Substitutions in a minibinder against a DUF7662 domain-containing protein

The target is a DUF7662 domain-containing protein from Caulobacteraceae.

Target sequence: MAKYDPLCRYLRRQRLAEFELSFAEMERVISGMLPGRATRPQWWTNVPDPDSTHVQRRAWADAGYEALLIVGKDRVRFKRTAQP

Starting binder sequence: DEEAAREARRLFYRVVDELMEEARRNPGISKEELLRILEEKLRRFREEARRRGIERYGEQYIGWYLRGFLAWMASGASFTEDEFDEQIFLRYQ

Predicted structure:
């Protein structure tokens, strides 16, 4: 199980279609530090790139969310993907 | 407080960046020597966090990072820049 699996489980339990989490809240969920690259919007990519090794993307994508970094705020907005 | 946590996180990332820079400058550096460098930088980090009144938040980062770092040392894995920041937190927490 990877570092971000607790975040995936947490997001699966959310009932809201859209909400925010701070980095501090996410770090408590994973019991660990987000990497420095998490302050860059590119780290929060929602593109399912076959060449990507971004294991963190699976945490929110597998939970049914897209992520959007709120630049400079150490916060992320999660929005449930439109799925039938 | 989110502002204090953000400040502590930003300050701590300087430690991580400086450690990676040391590893890049000295590709043959032993894990033990890298640990000694890390511990010195953490000492300075604690002093600065105390001056800013944010040391409570800083101690959590130290605990998480050191736990991963020490596990990485025991693992036999070599340093790679792309994996060092991520690998410490993904494999060894």
């Amino acid at each position: 199980m990877a570092k971000y699996d607790p975040l995936c489980r947490y997001l699966r339990r959310q009932r809201l279609a859209e909400f925010e989490l701070s980095f501090a809240e996410m770090e408590r969920v994973i019991s660990g530090m987000l990497p420095g690259r998490a302050t860059r919007p590119q780290w929060w990519t929602n593109v399912p790139d076959p060449d990507s090794t971004h294991v963190q993307r699976r945490a929110w994508a597998d939970a049914g969310y897209e992520a959007l970094l709120i630049v400079g705020k150490d916060r992320v907005r999660f929005k449930r993907t439109a799925q039938p | 407080d989110e502002e204090a946590a953000r400040e502590a996180r930003r300050l701590f990332y300087r430690v991580v960046d400086e450690l990676m820079e040391e590893a890049r400058r000295n590709p043959g550096i032993s894990k033990e020597e890298l640990l000694r460098i890390l511990e010195e930088k953490l000492r300075r980090f604690r002093e600065e966090a105390r001056r800013r009144g944010i040391e409570r938040y800083g101690e959590q980062y130290i605990g998480w990072y050191l736990r991963g770092f020490l596990a990485w040392m025991a693992s036999g894995a070599s340093f790679t820049e792309d994996e060092f920041d991520e690998q410490i937190f993904l494999r060894y927490q």

Every structure and binding outcome here comes from computation, not experiment.

1. The binder's Glu86 rests on target Pro35, and its Phe89 on target Lys3 and Met33. Should we expect glutamate 86 to aspartate and phenylalanine 89 to aspartate to boost binding? No, expect about the same, so the starting binder remains the working design. Asp86 forms a salt bridge with target Arg37, while Asp89 forms one with target Lys3 and touches Pro35. The new charge pairs may offset the lost Met33 packing.

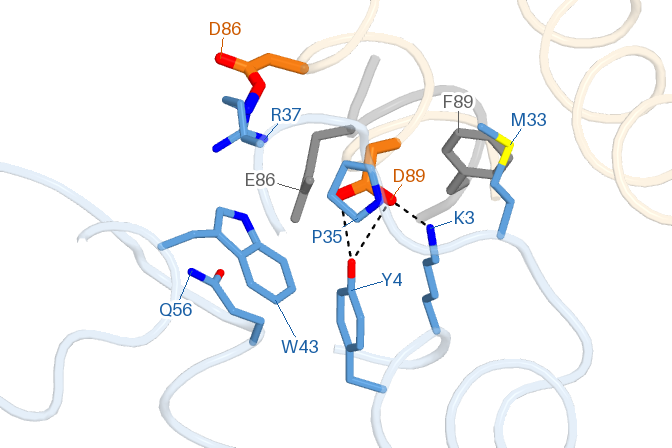
Glutamate 86 and phenylalanine 89 to aspartate near target Lys3, Pro35 and Arg37, with old side chains gray, new ones orange and target residues blue. Dashes in these pictures mark polar contacts in a single prediction; the text follows the consensus of the predictions, so the two can differ.

2. The binder's Trp64 lies across target Glu27, Ser31, Gly32 and Met33 and hydrogen-bonds to the Ser31 backbone, while its Leu90 grazes target Lys3, Tyr4 and Val55. Are tryptophan 64 to glutamate and leucine 90 to isoleucine a gain or a loss? A large predicted loss. No reliable binding arrangement emerges. Glutamate probably fails to replace the broad ring, and target Glu27 may repel it.

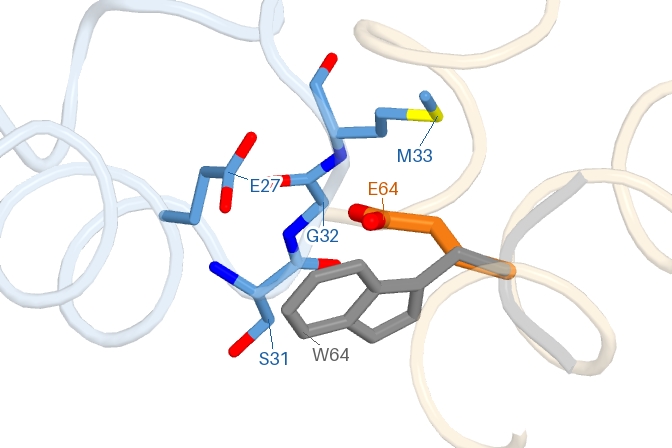
Tryptophan 64 to glutamate, overlaid on the earlier pose beside target Glu27 and Met33.

3. The binder's Glu2 forms a salt bridge with target Arg75, and its Glu86 touches target Pro35. Do glutamate 2 to lysine and glutamate 86 to leucine undermine the working design? Yes, predicted binding weakens. The binder shifts, with Leu86 against target Met33 and Lys2 near target Arg75. Repulsion between the two positive charges is a plausible cause, though neither substitution is tested alone.

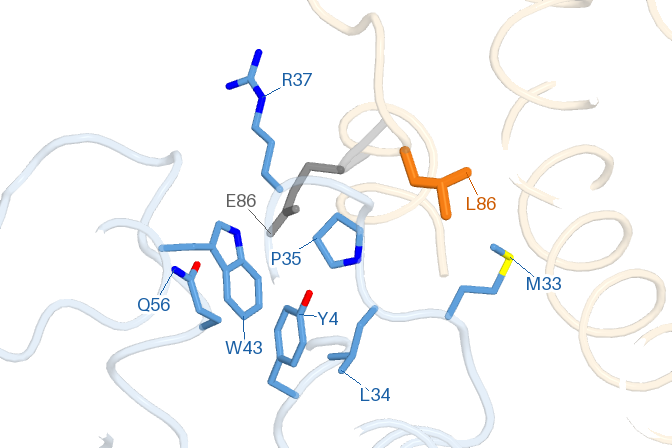
Glutamate 86 to leucine near target Met33, Pro35 and Arg37.

4. The binder's Trp64 covers target Glu27 and Ser31 through Met33, and its Leu90 skims target Lys3, Tyr4 and Val55. Should a design with tryptophan 64 to arginine and leucine 90 to isoleucine bind worse? Yes, it is predicted to bind far worse, and its placement is uncertain. Both charges fare badly at position 64, suggesting that the missing ring matters, although both designs also carry Ile90.

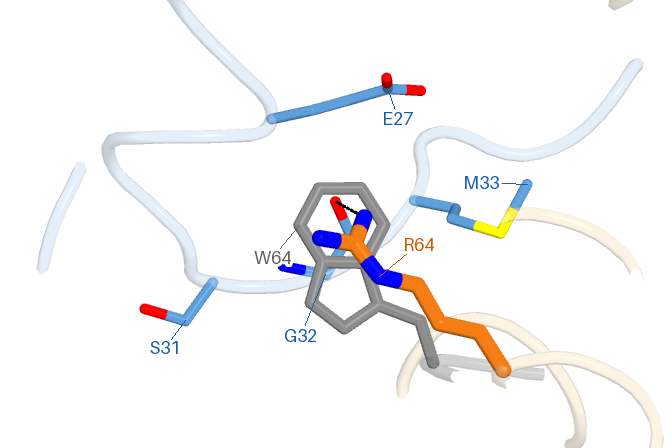
Tryptophan 64 to arginine beside target Glu27, Ser31 and Met33.

5. The binder's Glu2 pairs with target Arg75, and its Arg6 leans on target Asp74. Do glutamate 2 to tyrosine and arginine 6 to lysine make a tighter or a looser binder? Looser, by prediction, with no dependable bound structure. Like design 3, this removes the negative charge facing Arg75, which may explain part of the decline.

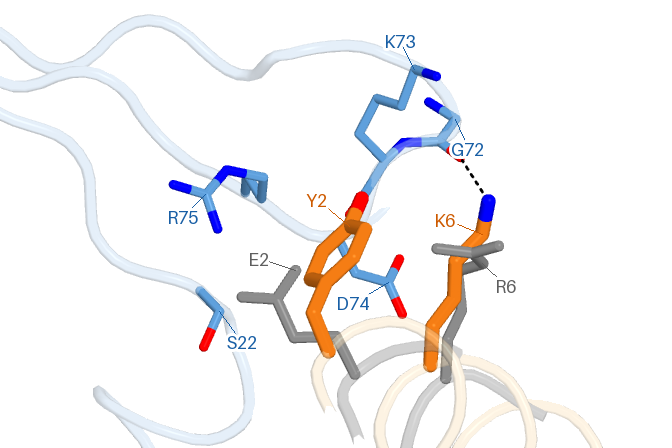
Glutamate 2 to tyrosine and arginine 6 to lysine near target Asp74 and Arg75.

6. The binder's Tyr13 covers target Met33, Pro35 and Gly36 and hydrogen-bonds to the Leu34 and Pro35 backbone. Its Asp85 just reaches target Arg37. Should we expect tyrosine 13 to alanine and aspartate 85 to glutamate to boost binding? No, expect a decline. The new contacts are uncertain, but alanine is probably too small to cover the surface beneath the ring.

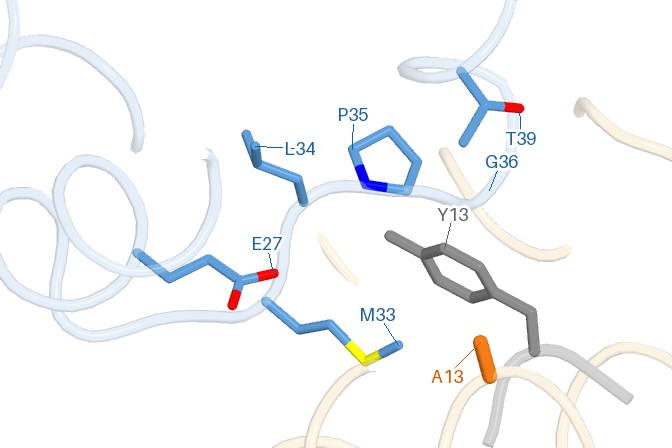
Tyrosine 13 to alanine beside target Met33, Pro35 and Gly36.

7. The binder's Arg9 touches target Phe23 and forms salt bridges with Glu27 and Asp74, while its Asp85 brushes target Arg37. Are arginine 9 to phenylalanine and aspartate 85 to asparagine a gain or a loss? A large computed loss, without a trustworthy pose. A likely reason is that a neutral ring cannot pair with the two target carboxylates.

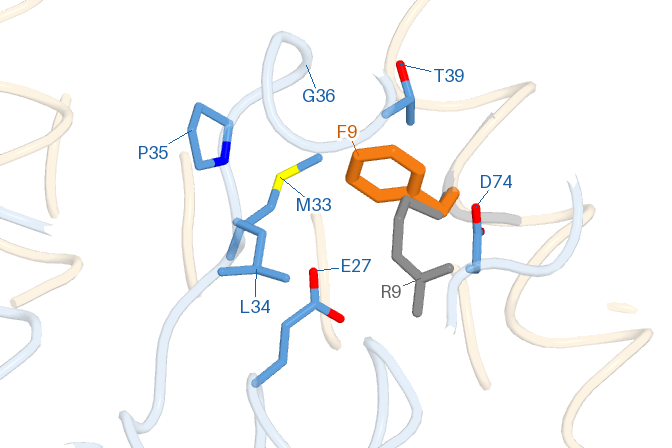
Arginine 9 to phenylalanine, overlaid on the earlier pose near target Glu27 and Asp74.

8. The binder's Trp64 spans target Glu27 and Ser31 through Met33, whereas its Asp85 hardly meets target Arg37. Do tryptophan 64 to glutamate and aspartate 85 to glutamate undermine the working design? Yes, predicted binding falls sharply, and the binder cannot be placed reliably. Leu90 is intact this time, which points to the loss of Trp64 as the cause shared with designs 2 and 4.

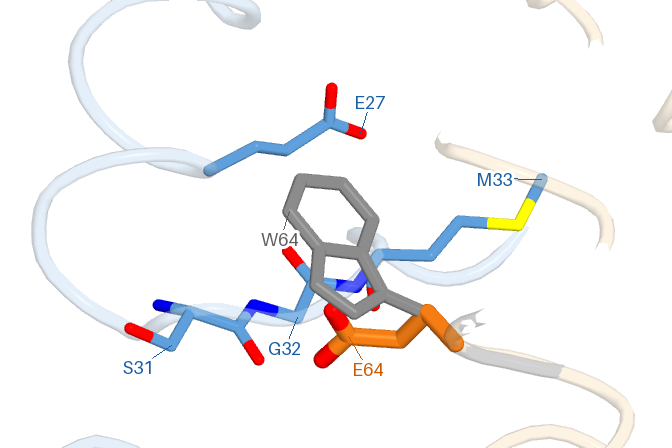
Tryptophan 64 to glutamate, overlaid on the earlier pose near target Ser31, Gly32 and Met33.

9. The binder's Arg9 pairs with target Glu27 and Asp74, and its Tyr13 lies along target Met33 through Gly36. Should a design with arginine 9 to leucine and tyrosine 13 to phenylalanine bind worse? Yes, far worse in the prediction, with no convincing complex. Phenylalanine keeps a ring, so the lost Arg9 charge is the likelier cause, though the missing hydroxyl could contribute.

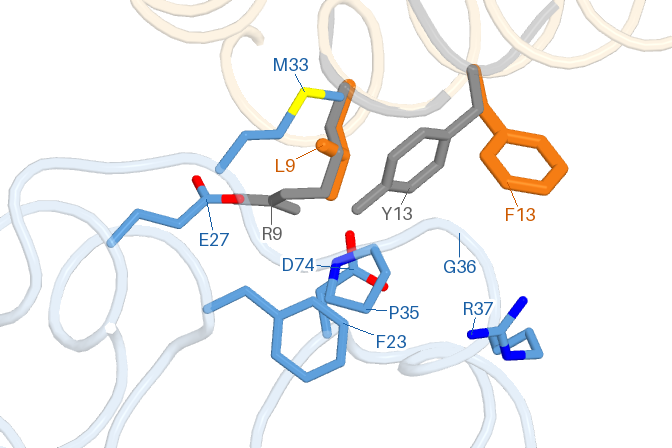
Arginine 9 to leucine and tyrosine 13 to phenylalanine, overlaid on the earlier pose near target Glu27, Met33 and Asp74.

10. The binder's Tyr13 sits on target Met33, Pro35 and Gly36, while its loop residues Asp1 and Phe79 make no lasting contact. Do aspartate 1 to serine, tyrosine 13 to tryptophan and phenylalanine 79 to valine make a tighter or a looser binder? Tighter, as modelled, and this becomes the working design. Trp13 keeps the packing without tyrosine's hydrogen bonds, and Ser1 and Val79 stay disengaged. Binder Arg9 trades its salt bridge with target Asp74 for hydrogen bonds to the Leu34 and Pro35 backbone, and binder Tyr65 meets target Met33. This rearrangement may help, but no single substitution can take the credit.

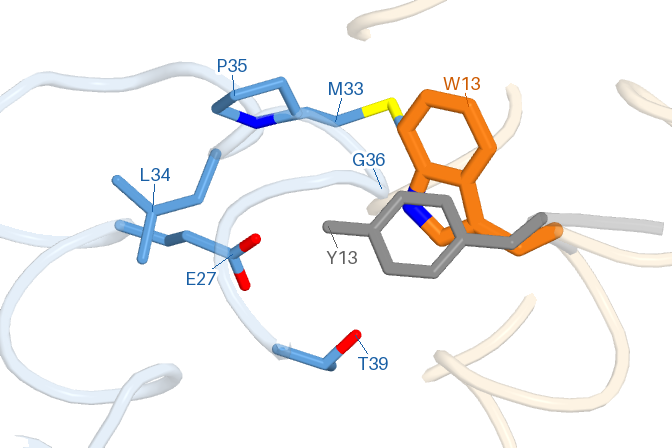
Tyrosine 13 to tryptophan beside target Met33, Leu34, Pro35 and Gly36.

11. The binder's Glu83, in a loop, and Ile88, in helix 4, have no consistent target partner. Should we expect glutamate 83 to glutamine and isoleucine 88 to valine to boost binding? Yes, a boost is predicted, and both are carried forward. Neither new residue engages the target steadily, and binder Gln93 loses a hydrogen bond to the target Met33 backbone. The contacts do not explain the gain.

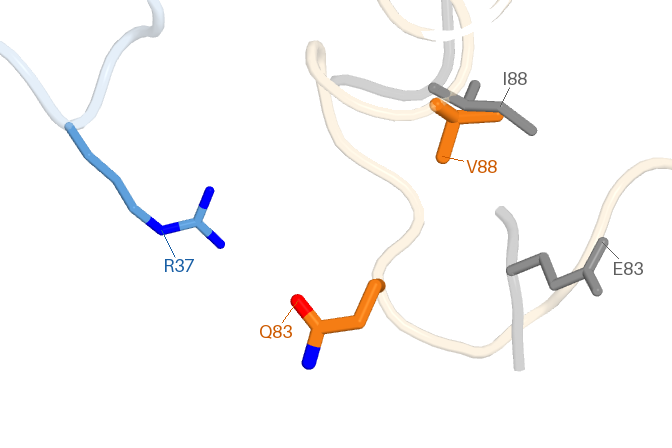
Glutamate 83 to glutamine and isoleucine 88 to valine with target Arg37, the old binder overlaid on the new pose.

12. The binder's Ala5 grazes target Ala24, and its Arg6 touches target Asp74 and hydrogen-bonds to the Lys73 backbone. Are alanine 5 to isoleucine and arginine 6 to phenylalanine a gain or a loss? A predicted loss. Ile5 only brushes target Ala24 and Arg28, and Phe6 rests on target Lys73 and Asp74. Losing arginine's charge and hydrogen bond may outweigh the new contacts of binder Arg10 with target Asp74 and binder Gln87 with target Pro35.

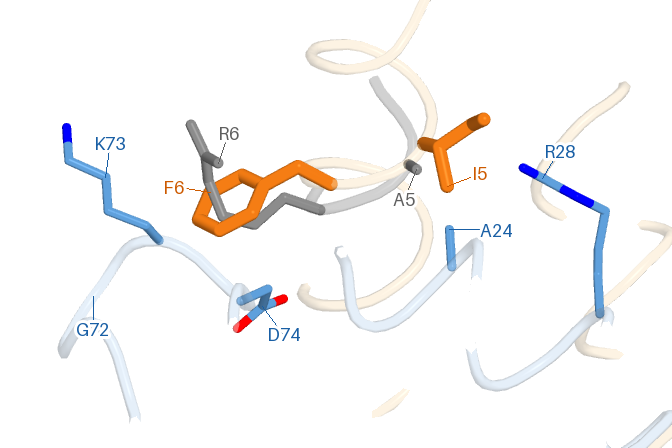
Alanine 5 to isoleucine and arginine 6 to phenylalanine near target Ala24, Lys73 and Asp74.

13. The binder's Phe12 presses against target Met33, and its Gln83 has no regular partner. Do phenylalanine 12 to tyrosine and glutamine 83 to histidine undermine the working design? Yes, computed binding drops steeply, leaving the pose in doubt. A hydroxyl may fit poorly in the nonpolar packing around Met33, though His83 cannot be ruled out.

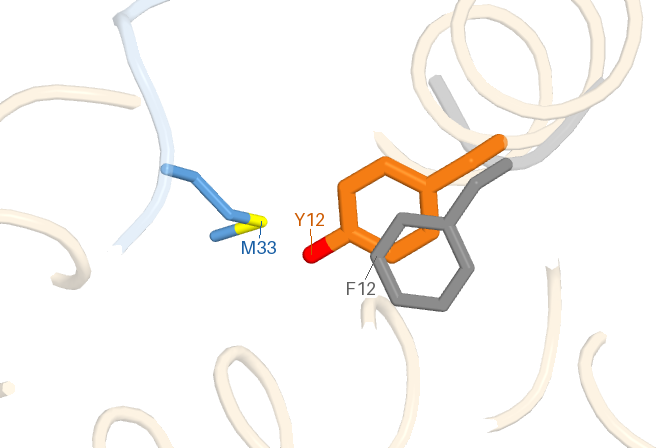
Phenylalanine 12 to tyrosine beside target Met33.

14. The binder's Trp13 covers target Met33, Pro35 and Gly36, and its Tyr61 touches target Met33 and hydrogen-bonds to Glu27. Should a design with tryptophan 13 to phenylalanine and tyrosine 61 to phenylalanine bind worse? No, it is predicted to bind better and becomes the working design. Phe13 keeps the same partners, while Phe61 keeps only Met33. Binder Arg9 now also rests on target Leu34, and binder Gln87 on target Pro35. Plain nonpolar rings may fit this patch more closely.

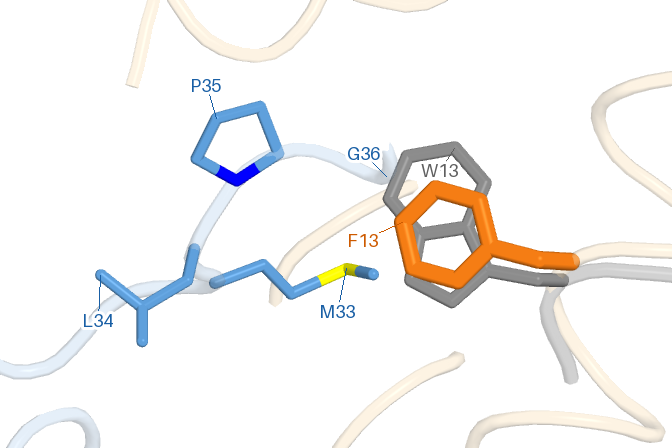
Tryptophan 13 to phenylalanine beside target Met33, Pro35 and Gly36.

15. The binder's Phe13 and Phe61 both meet target Met33, while its Gln60 makes no lasting contact. Do phenylalanine 13 to tryptophan, glutamine 60 to leucine and phenylalanine 61 to tyrosine make a tighter or a looser binder? Much looser, by prediction. Both rings resume their earlier contacts, and Leu60 grazes target Arg28. Binder Arg9 stops packing against target Leu34, and binder Glu86 loses a hydrogen bond to the target Gly36 backbone. The larger rings may disturb their neighbors, and Leu60 may add to the cost.

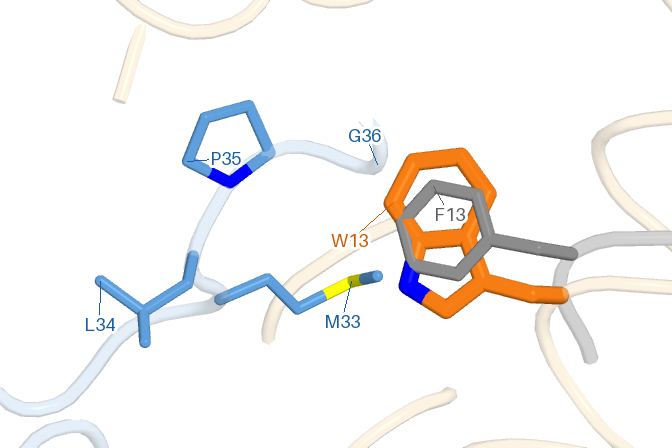
Phenylalanine 13 to tryptophan beside target Met33, Leu34 and Gly36.

16. The binder's Phe13 lies on target Met33, Pro35 and Gly36, and its Gln60 is disengaged. Should we expect just phenylalanine 13 to tryptophan and glutamine 60 to leucine to boost binding? No, expect a decline. Leu60 finds no partner, while Trp13 trades target Met33 for Thr39 and hydrogen-bonds to the Leu34 backbone as binder Arg9 loses its bond there. New salt bridges from binder Arg9 and Arg10 to target Asp74 apparently do not compensate. Design 15 differs only by Tyr61 and falls further, which favors Phe61 in this setting.

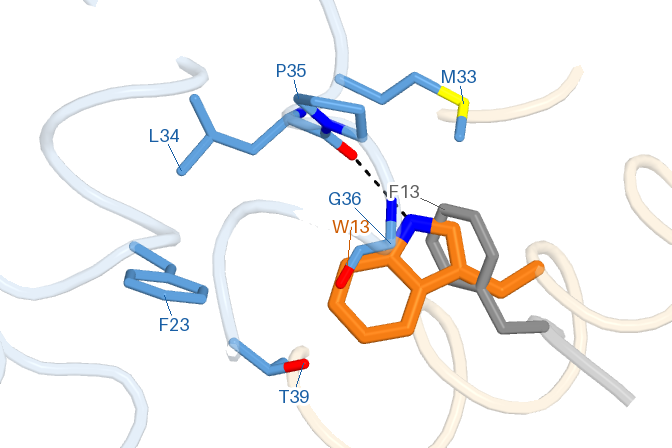
Phenylalanine 13 to tryptophan near target Met33, Leu34 and Thr39.

17. The binder's Phe12 touches target Met33, and its Leu90 now sits against target Met33 and Pro35. Are phenylalanine 12 to leucine and leucine 90 to aspartate a gain or a loss? A large modelled loss. Leu12 still reaches Met33, but Asp90 turns to a salt bridge with target Lys3 and a hydrogen bond with Tyr4. Binder Arg9 releases target Leu34 and joins binder Arg6 in pairing with target Asp74. These charge pairs probably cannot replace the lost nonpolar packing.

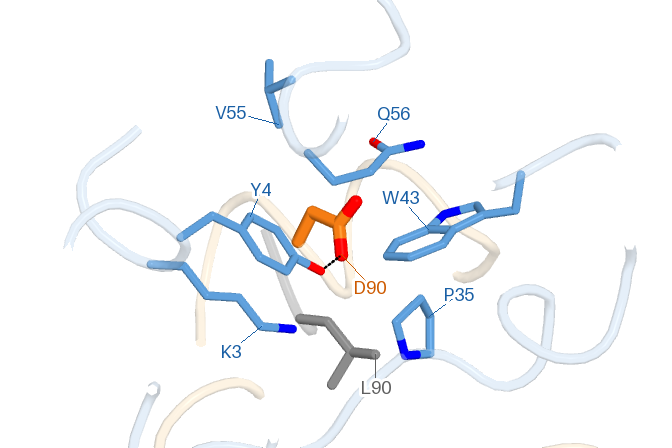
Leucine 90 to aspartate near target Lys3, Tyr4 and Pro35, the old binder overlaid on the new pose.

18. The binder's Trp64 and Arg67 both hydrogen-bond to the target Ser31 backbone, with Trp64 also covering the surrounding surface. Do tryptophan 64 to phenylalanine and arginine 67 to tyrosine undermine the working design? Yes, severely in the prediction, and no clear binding mode remains. A ring alone may not suffice at position 64, but both donors change together, so their effects cannot be separated.

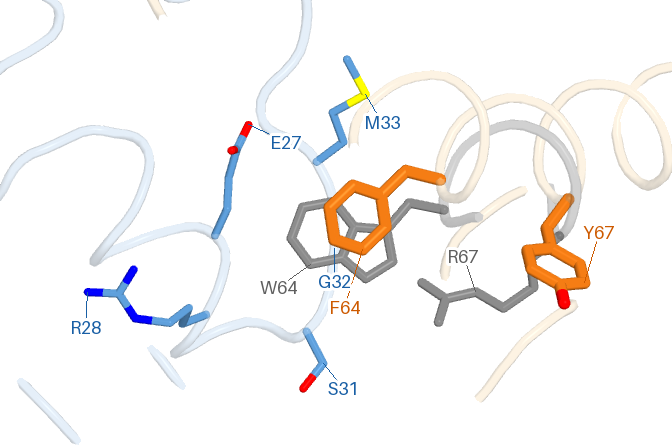
Tryptophan 64 to phenylalanine and arginine 67 to tyrosine near target Glu27, Ser31 and Met33.

19. The binder's Arg9 pairs with target Glu27 and hydrogen-bonds to the Leu34 and Pro35 backbone, while its Phe13 and Leu90 touch target Met33 and Pro35. Should a design with arginine 9 to glutamine, phenylalanine 13 to tyrosine and leucine 90 to tyrosine bind worse? Yes, it is expected to bind far worse, and its contacts are unresolved. Every design lacking Arg9 falls sharply, suggesting that its charge and reach matter, though either tyrosine could contribute.

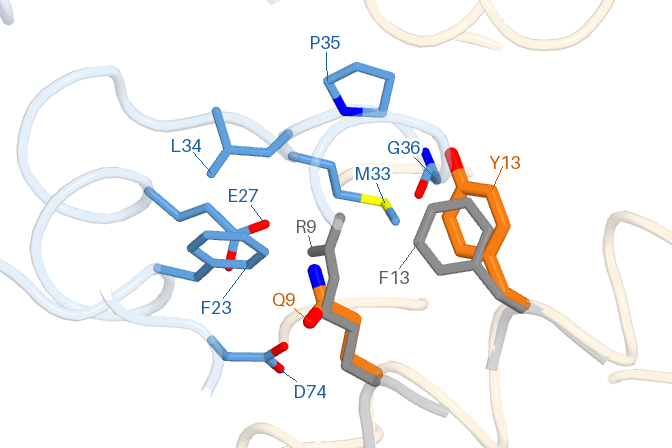
Arginine 9 to glutamine and phenylalanine 13 to tyrosine, overlaid on the earlier pose near target Glu27, Leu34 and Pro35.

Design 14 is the best overall, with a confidently modelled interface and far better predicted binding than the start. It carries Ser1, Phe13, Phe61, Val79, Gln83 and Val88.

Final binder sequence: SEEAAREARRLFFRVVDELMEEARRNPGISKEELLRILEEKLRRFREEARRRGIERYGEQFIGWYLRGFLAWMASGASVTEDQFDEQVFLRYQ

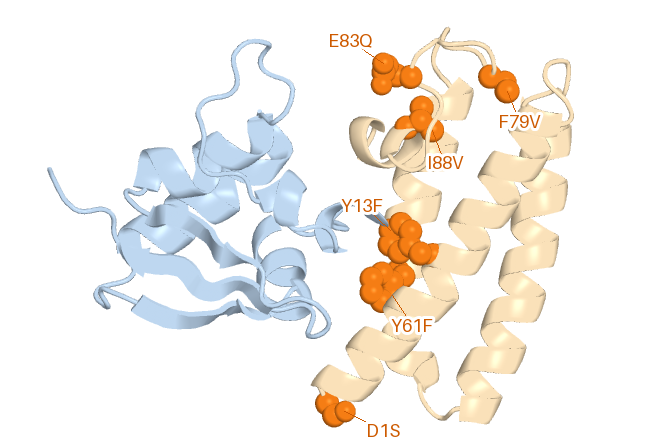
The final complex, with the target pale blue, the binder pale orange and side chains that differ from the start as orange spheres.

The predictions favor nonpolar side chains around target Met33 and Pro35, supplied by the binder's Phe12 and Phe13 in helix 1, Phe61, Trp64 and Tyr65 in helix 3, and Leu90 in helix 4. They also favor hydrogen-bond donors for the target backbone: binder Trp64 and Arg67 at target Ser31, and binder Arg9 at target Leu34 and Pro35. Matching charges complete the site, with binder Arg9 facing target Glu27, binder Arg6 near target Asp74, binder Glu2 facing target Arg75, and binder Asp85 and Glu86 facing target Arg37.

Although the substitutions come in groups, the predictions argue against replacing the binder's Arg9 or Trp64, removing its charge at position 2 or 6, shrinking position 12 or 13 to a nonaromatic residue, or adding a hydroxyl at position 12 or 61. Extra salt bridges gained at the expense of packing against target Met33 bring no predicted benefit.